# A nanobody against bacterial shikimate kinase

A glutamine on one helix of bacterial shikimate kinase is the landmark of this binding site. Two loops of the starting nanobody, CDR1 and CDR3, reach it with backbone hydrogen bonds, while CDR2 lies against the helical surface nearby.

Target sequence: MACGMVKEAFLAEDLATLRASLPPAPAPLAHPYLIVVSGLPGSGKSTFSRRLAQRVPVLLMESDALRKALFGTPTHSLAESTRLFRAIHALVEEHLQRGIPVLLDATNLQETHREPLYAIAERTRASLILVWVEAPEEVVRQRLEKRMRREDSTDLSDATWEVYLRMRATAERPHRPHFVVDTSRDITPVLEKIARLVRRMSGGR

Starting nanobody: QVQLQESGGGLVQAGGSLRLSCAASGSTISDGLITWYRQAPGKQREWVATMFSLGLIAYASSVEGRFTLSRDNAKNTVYLQMNSLKPEDTAVYYCNLLDFGEEYWGQGTQVTVSS

Computed backbone of the complex, before any changes:
């Protein structure tokens, strides 16, 4: 090994760790669905995801929680993210193969990063639902600044907004049909619309 | 009807190699999860390796670096290349397919590694 790295050596262990951290799965469905929720930091993605999970049966996979479970104190480096998402993709596939509907709450800001999930949905015959969560820039900035003040660090406050700006520069909405959710408004109507669609897709009507 | 047929087992000296095959009919092997298990006499069935549909492979620590899982989609077949075999690898090896909520098993193929 030229660089001393052992690539796929971690996958089995990472899967075991992540499986142990998941909430209880819902009952299997004959026709499972995969809901992929994407959005920039401060967009309200996690709030949206948790509220949708209360309306439809789904195993909620939050990439931030899984990252913390696997690494403890995340660095958010490229190497860390690559390792995490390999395990997340495997985890999503194994649950969908068992008929367990999944909601993946992840940043997933570029189409190329979402394409593996599209392929998994196709191969597992799961219905794919894409949701892009956003908020006006001013609202995001206020949310991120409030979060940093509670953390009692001005350096973290600047870094978080700077991270948002960098991610926004390369962010791409899905190139496939998707819902757009503006979390600065009342999201209840769009939550109900998506929940109705999900029930129709899973009920075999 | 889905059927899995393992082959390639046999008797080999320690340090040798074998290649097991799992050929599927009635289902497309690339659409599901392919797992190899093994069971030695008097022991519980042991997980060996799983291939995910996008090409990720997870190996048990006892075989990592020695065993390689691969797939030939045109032949609808998965291979387990076993190198540097040890007497501890002696077992019946089973191929398993999990596809759209259904689990299928082959009949198994015997691998015997002599010292």
């Amino acid at each position: 090994m030229a660089c001393g790295m052992v690539k796929e050596a971690f996958l089995a262990e990472d899967l075991a760790t992540l499986r142990a951290s998941l909430p209880p799965a819902p009952a299997p469905l004959a026709h499972p669905y995969l809901i992929v929720v994407s959005g920039l930091p401060g967009s309200g993605k996690s709030t949206f995801s948790r509220r949708l999970a209360q309306r439809v049966p789904v195993l909620l996979m939050e990439s931030d929680a899984l990252r913390k479970a696997l690494f403890g104190t995340p660095t958010h480096s490229l190497a860390e993210s690559t390792r995490l998402f390999r395990a997340i993709h495997a985890l999503v596939e194994e649950h969908l193969q068992r008929g367990i509907p999944v909601l993946l709450d992840a940043t997933n800001l570029q189409e190329t990063h979402r394409e593996p999930l599209y392929a998994i949905a196709e191969r597992t015959r799961a219905s794919l639902i894409l949701v892009w969560v956003e908020a006006p820039e001013e609202v995001v900035r206020q949310r991120l600044e409030k979060r940093m003040r509670r953390e009692d660090s001005t350096d973290l406050s600047d870094a978080t907004w700077e991270v948002y700006l960098r991610m926004r520069a390369t962010a791409e909405r899905p190139h496939r049909p998707h819902f757009v959710v503006d979390t600065s408004r009342d999201i209840t109507p769009v939550l109900e619309k998506i929940a109705r669609l999900v029930r129709r897709m899973s009920g075999g009507r | 009807q889905v059927q899995l047929q393992e082959s390639g087992g046999g008797l080999v000296q320690a340090g040798g190699s074998l290649r097991l095959s799992c050929a599927a009919s009635g289902s497309t092997i690339s659409d599901g999860l392919i797992t190899w298990y093994r069971q030695a006499p008097g022991k519980q069935r042991e997980w060996v390796a799983t291939m995910f549909s996008l090409g990720l492979i997870a190996y048990a620590s006892s075989v990592e670096g020695r065993f390689t899982l691969s797939r030939d989609n045109a032949k609808n077949t998965v291979y387990l290349q076993m190198n540097s075999l040890k007497p501890e690898d002696t077992a019946v090896y089973y191929c398993n397919l999990l596809d759209f909520g259904e689990e299928y098993w082959g009949q198994g193929t015997q691998v015997t590694v002599s010292s």

Residues are numbered sequentially along each chain, without an antibody numbering scheme. All structures and binding changes here are computational predictions, not observations. Every mutation is in the nanobody, and each variant is built from and compared with the current lead, initially the starting design.

## CDR2 and the target's helices

We begin with L54->S. The binder's L54, in CDR2, rests against the target's P116 and I120. The predicted result is a large loss of binding, and the variant has no reliable placement on the target. Serine is probably too small and polar to cover these nonpolar side chains.

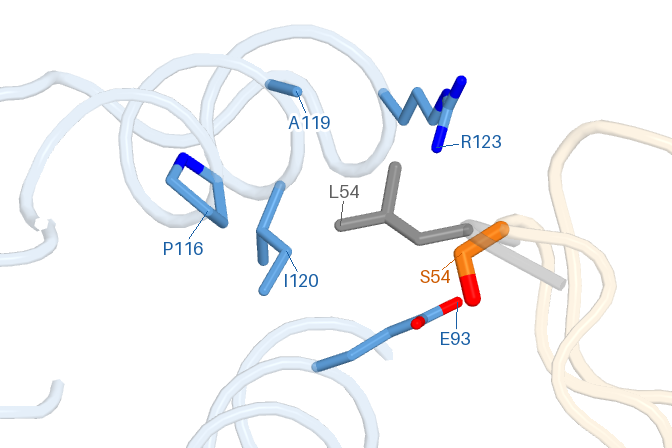
L54->S near the target's P116 and I120, with the old side chain gray, the new one orange and target residues blue. Here and below, any dashes link polar atoms that lie close in one sampled model; some don't hold up in repeat predictions, and the text doesn't count them.

L54->T replaces the same leucine over the target's P116 and I120. This form is expected to perform far worse than the current lead, and its position is also uncertain. Threonine's extra methyl group apparently cannot make up for leucine's reach and hydrocarbon surface.

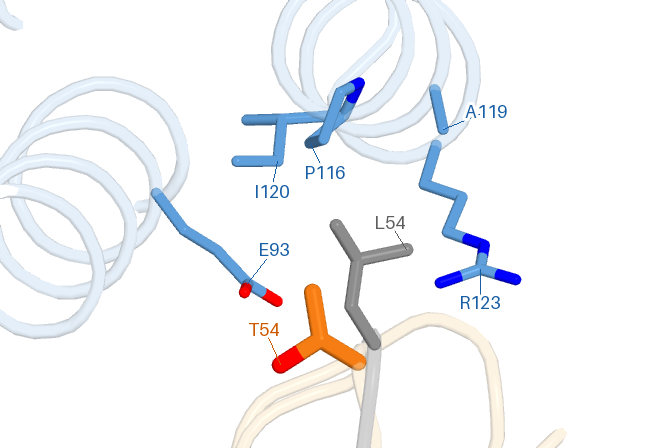
L54->T beside the target's P116, A119 and I120.

Next is S53->N + L98->Y. The binder's S53, in CDR2, hydrogen-bonds to the target's E93 and R123, while its L98, in CDR3, lies against the target's Q97 and R98. The prediction marks this as a much poorer binder, with no trustworthy bound structure. Both side chains grow, so either could crowd the interface.

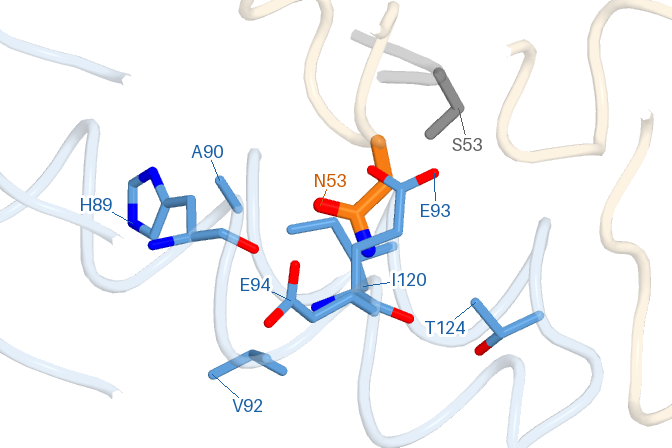
S53->N laid onto the earlier design's pose, near the target's E93 and I120.

F52->D + L54->W alters the CDR2 ring that touches the target's L15, A90 and E93, along with the leucine on its P116 and I120. Put simply, the pair is predicted to make the nanobody stick far less tightly. No dependable pose emerges. Aspartate may be repelled by the target's E93, and tryptophan may be too bulky, but the effects cannot be separated.

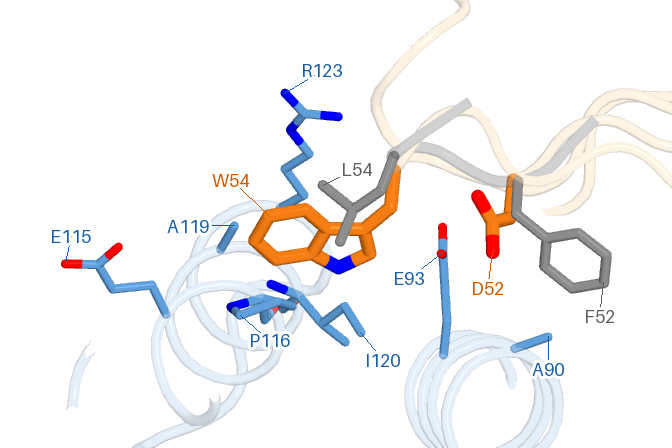
F52->D + L54->W laid onto the earlier design's pose, near the target's E93, P116 and I120.

In S30->Y + L54->Q, the CDR1 serine only grazes the target's R123, and the leucine is again the one covering P116 and I120. Think of this as a large predicted downgrade, with the complex left unresolved. A polar residue at 54 fits the earlier losses, though the tyrosine could also contribute.

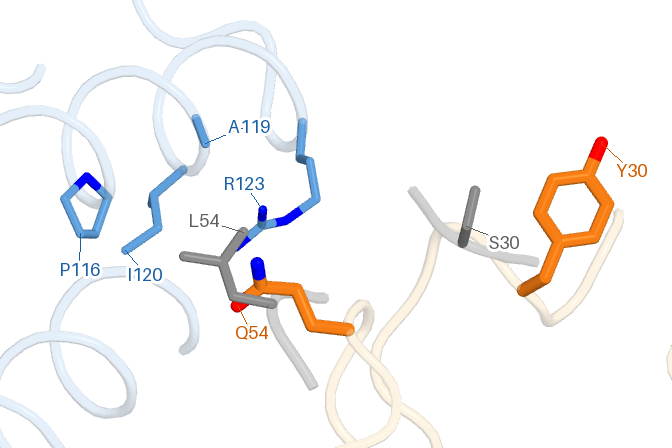
S30->Y + L54->Q with the target's P116, I120 and R123.

## Around the target's E93 and Q97

G32->N + L33->N changes neighbors in CDR1. The glycine just brushes the target's Q97, and the leucine lies across its E93, E94 and Q97. Predicted binding deteriorates sharply, and no convincing pose is found. Even polar target residues have carbon stems that leucine can cover, so asparagine may suit them poorly. Losing glycine's flexibility could matter too.

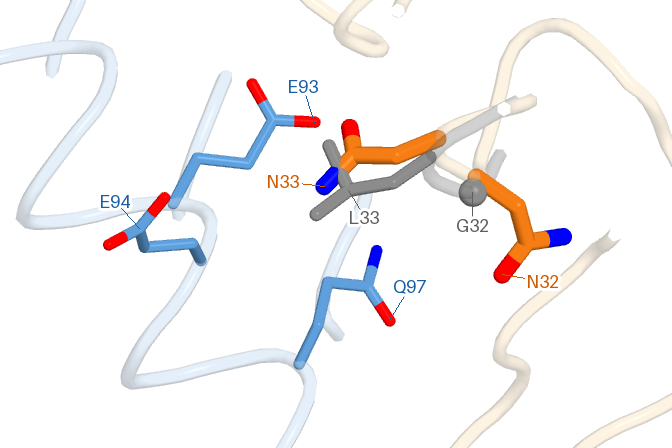
G32->N + L33->N laid onto the earlier design's pose, beside the target's E93, E94 and Q97.

S53->K replaces the serine whose backbone bonds to the target's E93 and R123 and whose hydroxyl also bonds to E93. The computed verdict is a large loss, without a credible docking position. Lysine could in principle pair with the glutamate, but it is probably too long here, and it brings positive charge near the arginine.

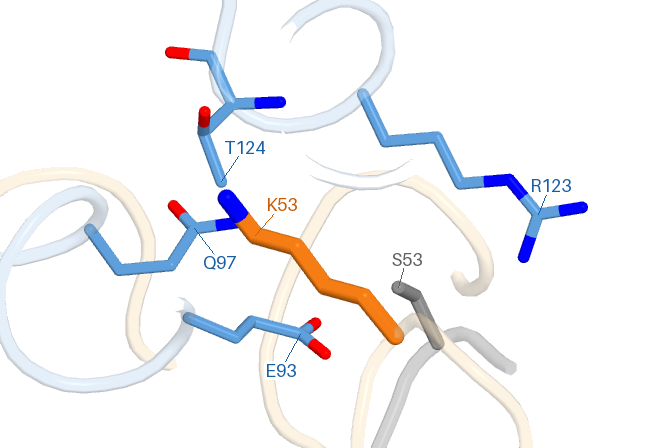
S53->K laid onto the earlier design's pose, near the target's E93 and R123.

L33->V + L56->H changes the leucine on the target's E93, E94 and Q97, and a CDR2 leucine touching its R86. This form is predicted to fall far short of the current lead, and its placement is unreliable. Valine may not reach far enough, or histidine may sit poorly beside the arginine.

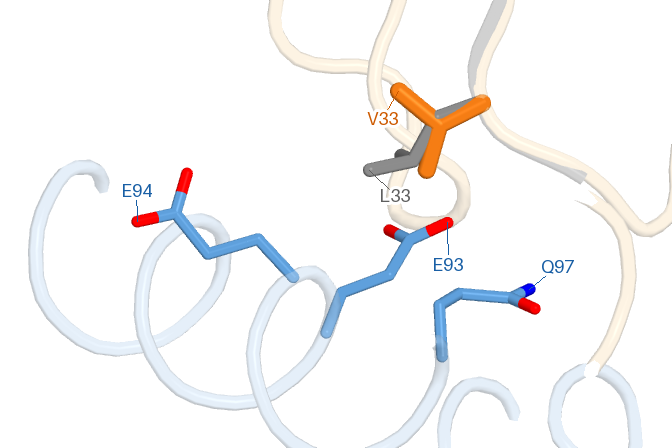
L33->V laid onto the earlier design's pose, beside the target's E93, E94 and Q97.

Now take A58->W + G101->Y. The CDR2 alanine sits against the target's L11 and A12, and the CDR3 glycine forms a backbone-to-backbone hydrogen bond with its Q97. The model rates this a much weaker binder and cannot settle on a pose. Tryptophan may not fit where a methyl group already meets the helix, although tyrosine's share is unknown.

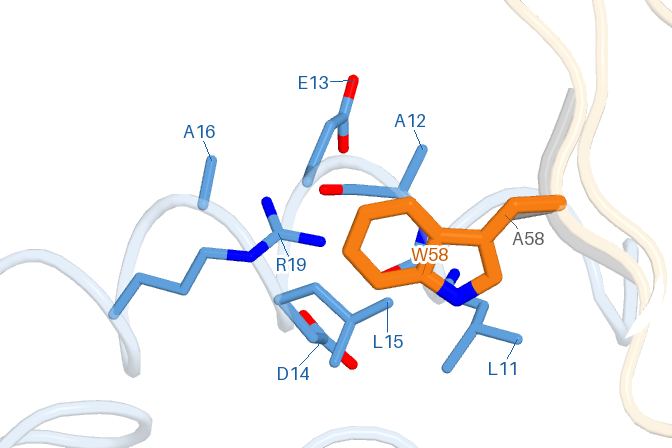
A58->W laid onto the earlier design's pose, near the target's L11, A12 and L15.

S53->N + F100->W pairs the serine at the target's E93 and R123 with a CDR3 phenylalanine, which leans on the target's R125 and bonds through its backbone to Q97. In short, the predicted grip is far looser, with no well-defined complex. Asparagine 53 now appears in two large losses, making it a suspect, but neither variant isolates it.

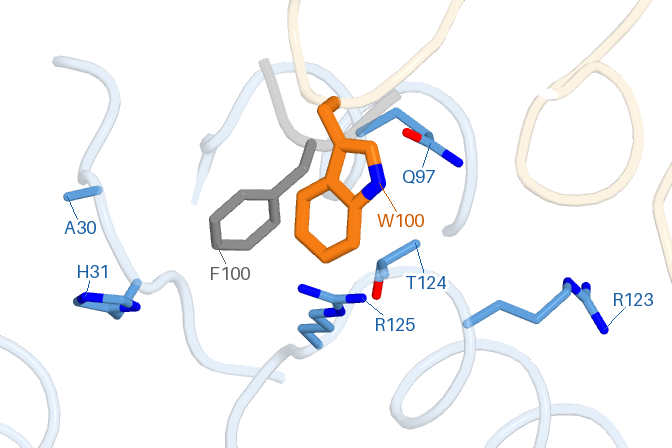
F100->W near the target's Q97, T124 and R125.

S53->D changes only the serine that bonds to the target's E93 and R123. Count this as a major downgrade in predicted binding, again without a secure pose. Aspartate might attract the arginine, but it replaces a hydrogen-bond donor to the glutamate with a like charge, which probably costs more.

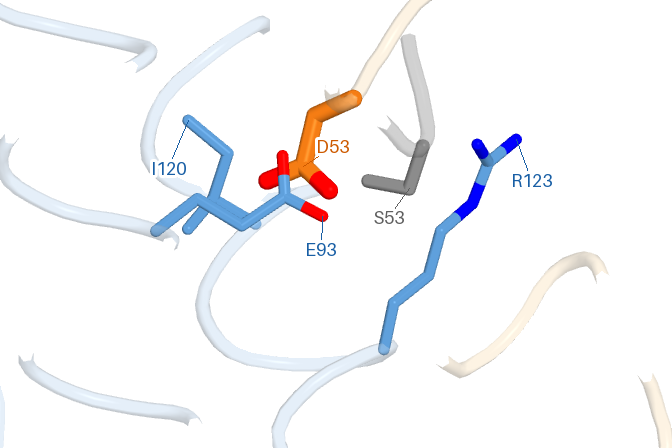
S53->D laid onto the earlier design's pose, with the target's E93, I120 and R123.

L33->M returns to the leucine across the target's E93, E94 and Q97. Modelled binding declines, though less severely than in the preceding variants. Methionine touches the same residues. Elsewhere, the binder's L54 gains contact with the target's A119, while the binder's D99 loses its salt bridge to the target's R125. These shifts do not clearly explain the result, but a flexible, unbranched chain may be costlier to hold in place.

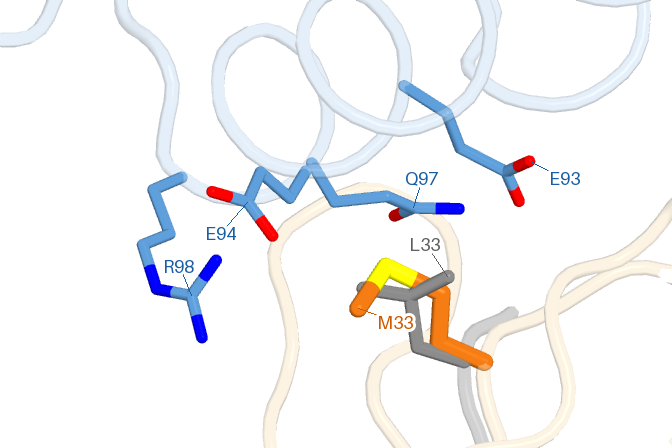
L33->M beside the target's E93, E94 and Q97.

D31->Y + S53->Q changes a CDR1 aspartate, whose backbone bonds to the target's Q97, and the serine at its E93 and R123. The forecast is a large loss, and the bound arrangement is uncertain. Glutamine may overfill the serine's space, but the tyrosine cannot be cleared of blame.

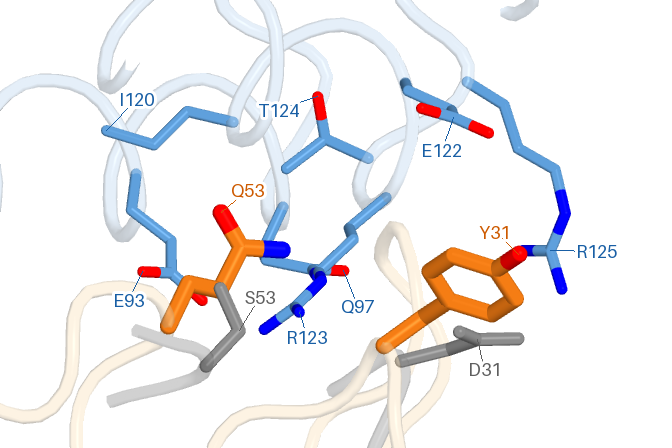
D31->Y + S53->Q laid onto the earlier design's pose, near the target's E93, Q97 and R123.

S53->E again replaces the hydroxyl that bonds to the target's E93. This form is expected to do far worse than the current lead and finds no reliable pose. With lysine, aspartate and glutamate each losing alone, neither charge suits this position. The likely requirement is a small, neutral hydrogen-bond donor.

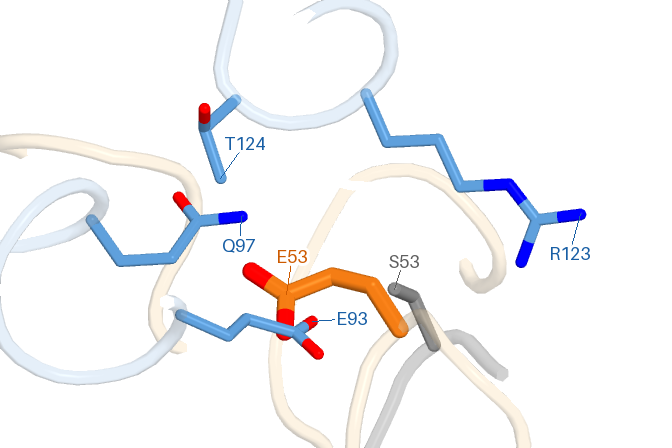
S53->E laid onto the earlier design's pose, near the target's E93 and R123.

F52->H swaps the ring that touches the target's L15, A90 and E93. The prediction is a much poorer binder whose position cannot be established. Histidine is aromatic but smaller and more polar, so it probably covers the target's leucine and alanine less well.

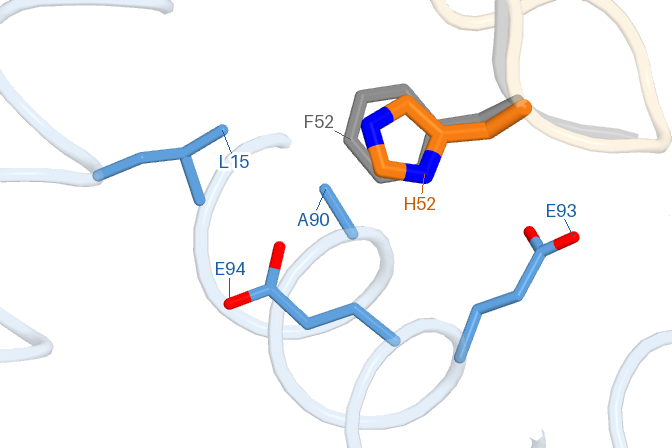
F52->H laid onto the earlier design's pose, with the target's L15, A90 and E93.

L33->I exchanges the leucine on the target's E93, E94 and Q97 for its isomer. Put simply, the nanobody is predicted to stick more tightly, and this variant becomes the current lead. Isoleucine keeps the same partners. The binder's S30 gains a backbone hydrogen bond to the target's R123, S53 keeps its bond to that arginine but stops pressing against it, and L54 reaches the target's A119.

Methionine also brought the A119 contact, so that alone cannot explain the gain. Keeping leucine's size while moving its branch may seat CDR1 better.

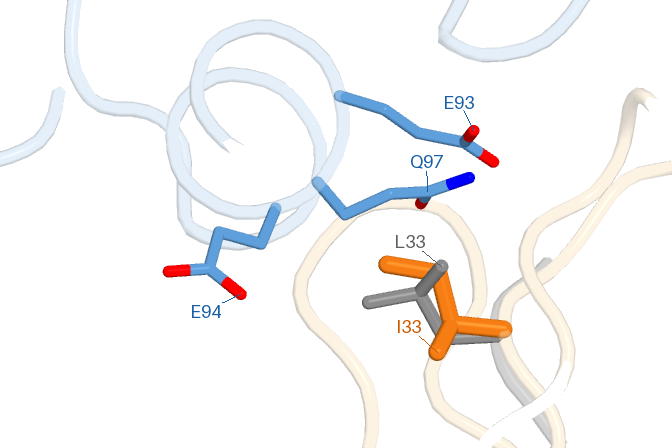
L33->I beside the target's E93, E94 and Q97.

## CDR3 and the target's loops and helices

G101->R is made with I33 in place. The glycine's contact is its backbone hydrogen bond to the backbone of the target's Q97. Think of this as a predicted upgrade, which the current lead now carries. That bond survives, and the arginine touches the target's loop residues L29, A30 and G99 and hydrogen-bonds to the L29 backbone. The binder's L56 also gains contact with the target's L11. A long side chain probably helps by reaching surface that glycine leaves unused.

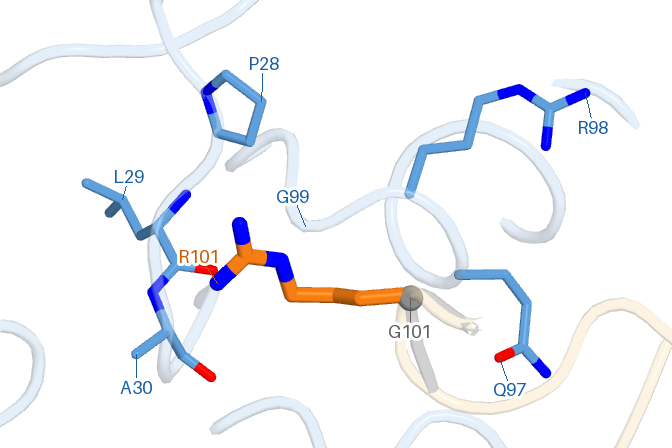
G101->R near the target's L29, A30, Q97 and G99.

F52->Y + D99->I builds on I33 and R101. The phenylalanine lies on the target's L15, A90 and E93, and the CDR3 aspartate is the starting design's salt-bridge partner for the target's R125. Predicted binding improves, and both mutations are kept. Tyrosine preserves the ring's contacts and also touches and hydrogen-bonds to the target's E94. Isoleucine gives up the salt bridge and only skims the target's Q97.

CDR3 contacts shift too: the binder's F100 meets the target's T124, and its R101 leaves the target's L29 to touch P32 and bond to the T124 backbone. The tyrosine's bond and this rearrangement are both plausible causes, but neither mutation is tested alone.

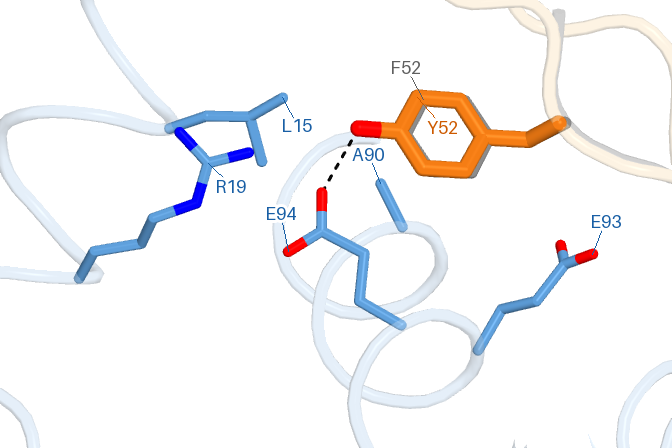
F52->Y with the target's L15, A90, E93 and E94.

## What this target asks of a binder

The best design overall carries L33->I + F52->Y + D99->I + G101->R. It is predicted to bind far better than the start, and its interface is modelled with confidence.

Final nanobody: QVQLQESGGGLVQAGGSLRLSCAASGSTISDGIITWYRQAPGKQREWVATMYSLGLIAYASSVEGRFTLSRDNAKNTVYLQMNSLKPEDTAVYYCNLLIFREEYWGQGTQVTVSS

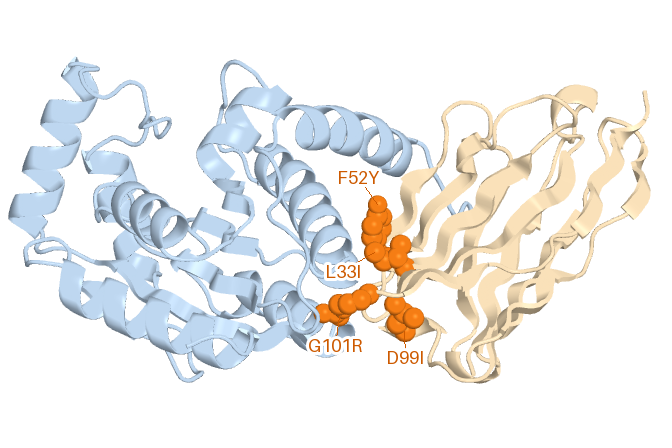
The final complex, with the target pale blue, the binder pale orange and the side chains that differ from the start as orange spheres.

The predictions favor a binder that surrounds the target's Q97 with backbone hydrogen bonds, here from positions 31, 100 and 101, and lays isoleucine 33 across the target's E93, E94 and Q97. In CDR2, they favor a large aromatic ring at 52 over the target's L15 and A90, with tyrosine able to reach E94. They also favor serine at 53 for the target's E93 and R123, and leucine at 54 for its P116 and I120. In CDR3, arginine 101 extends the interface to the target's loops, while the salt bridge from 99 appears dispensable, at least alongside tyrosine 52.

The predictions argue against charged side chains at 53, small polar ones at 54, histidine at 52 and methionine at 33. Tryptophan at 54 or 58 and amide side chains at 53 also look risky, although they are tested only in combination with other mutations.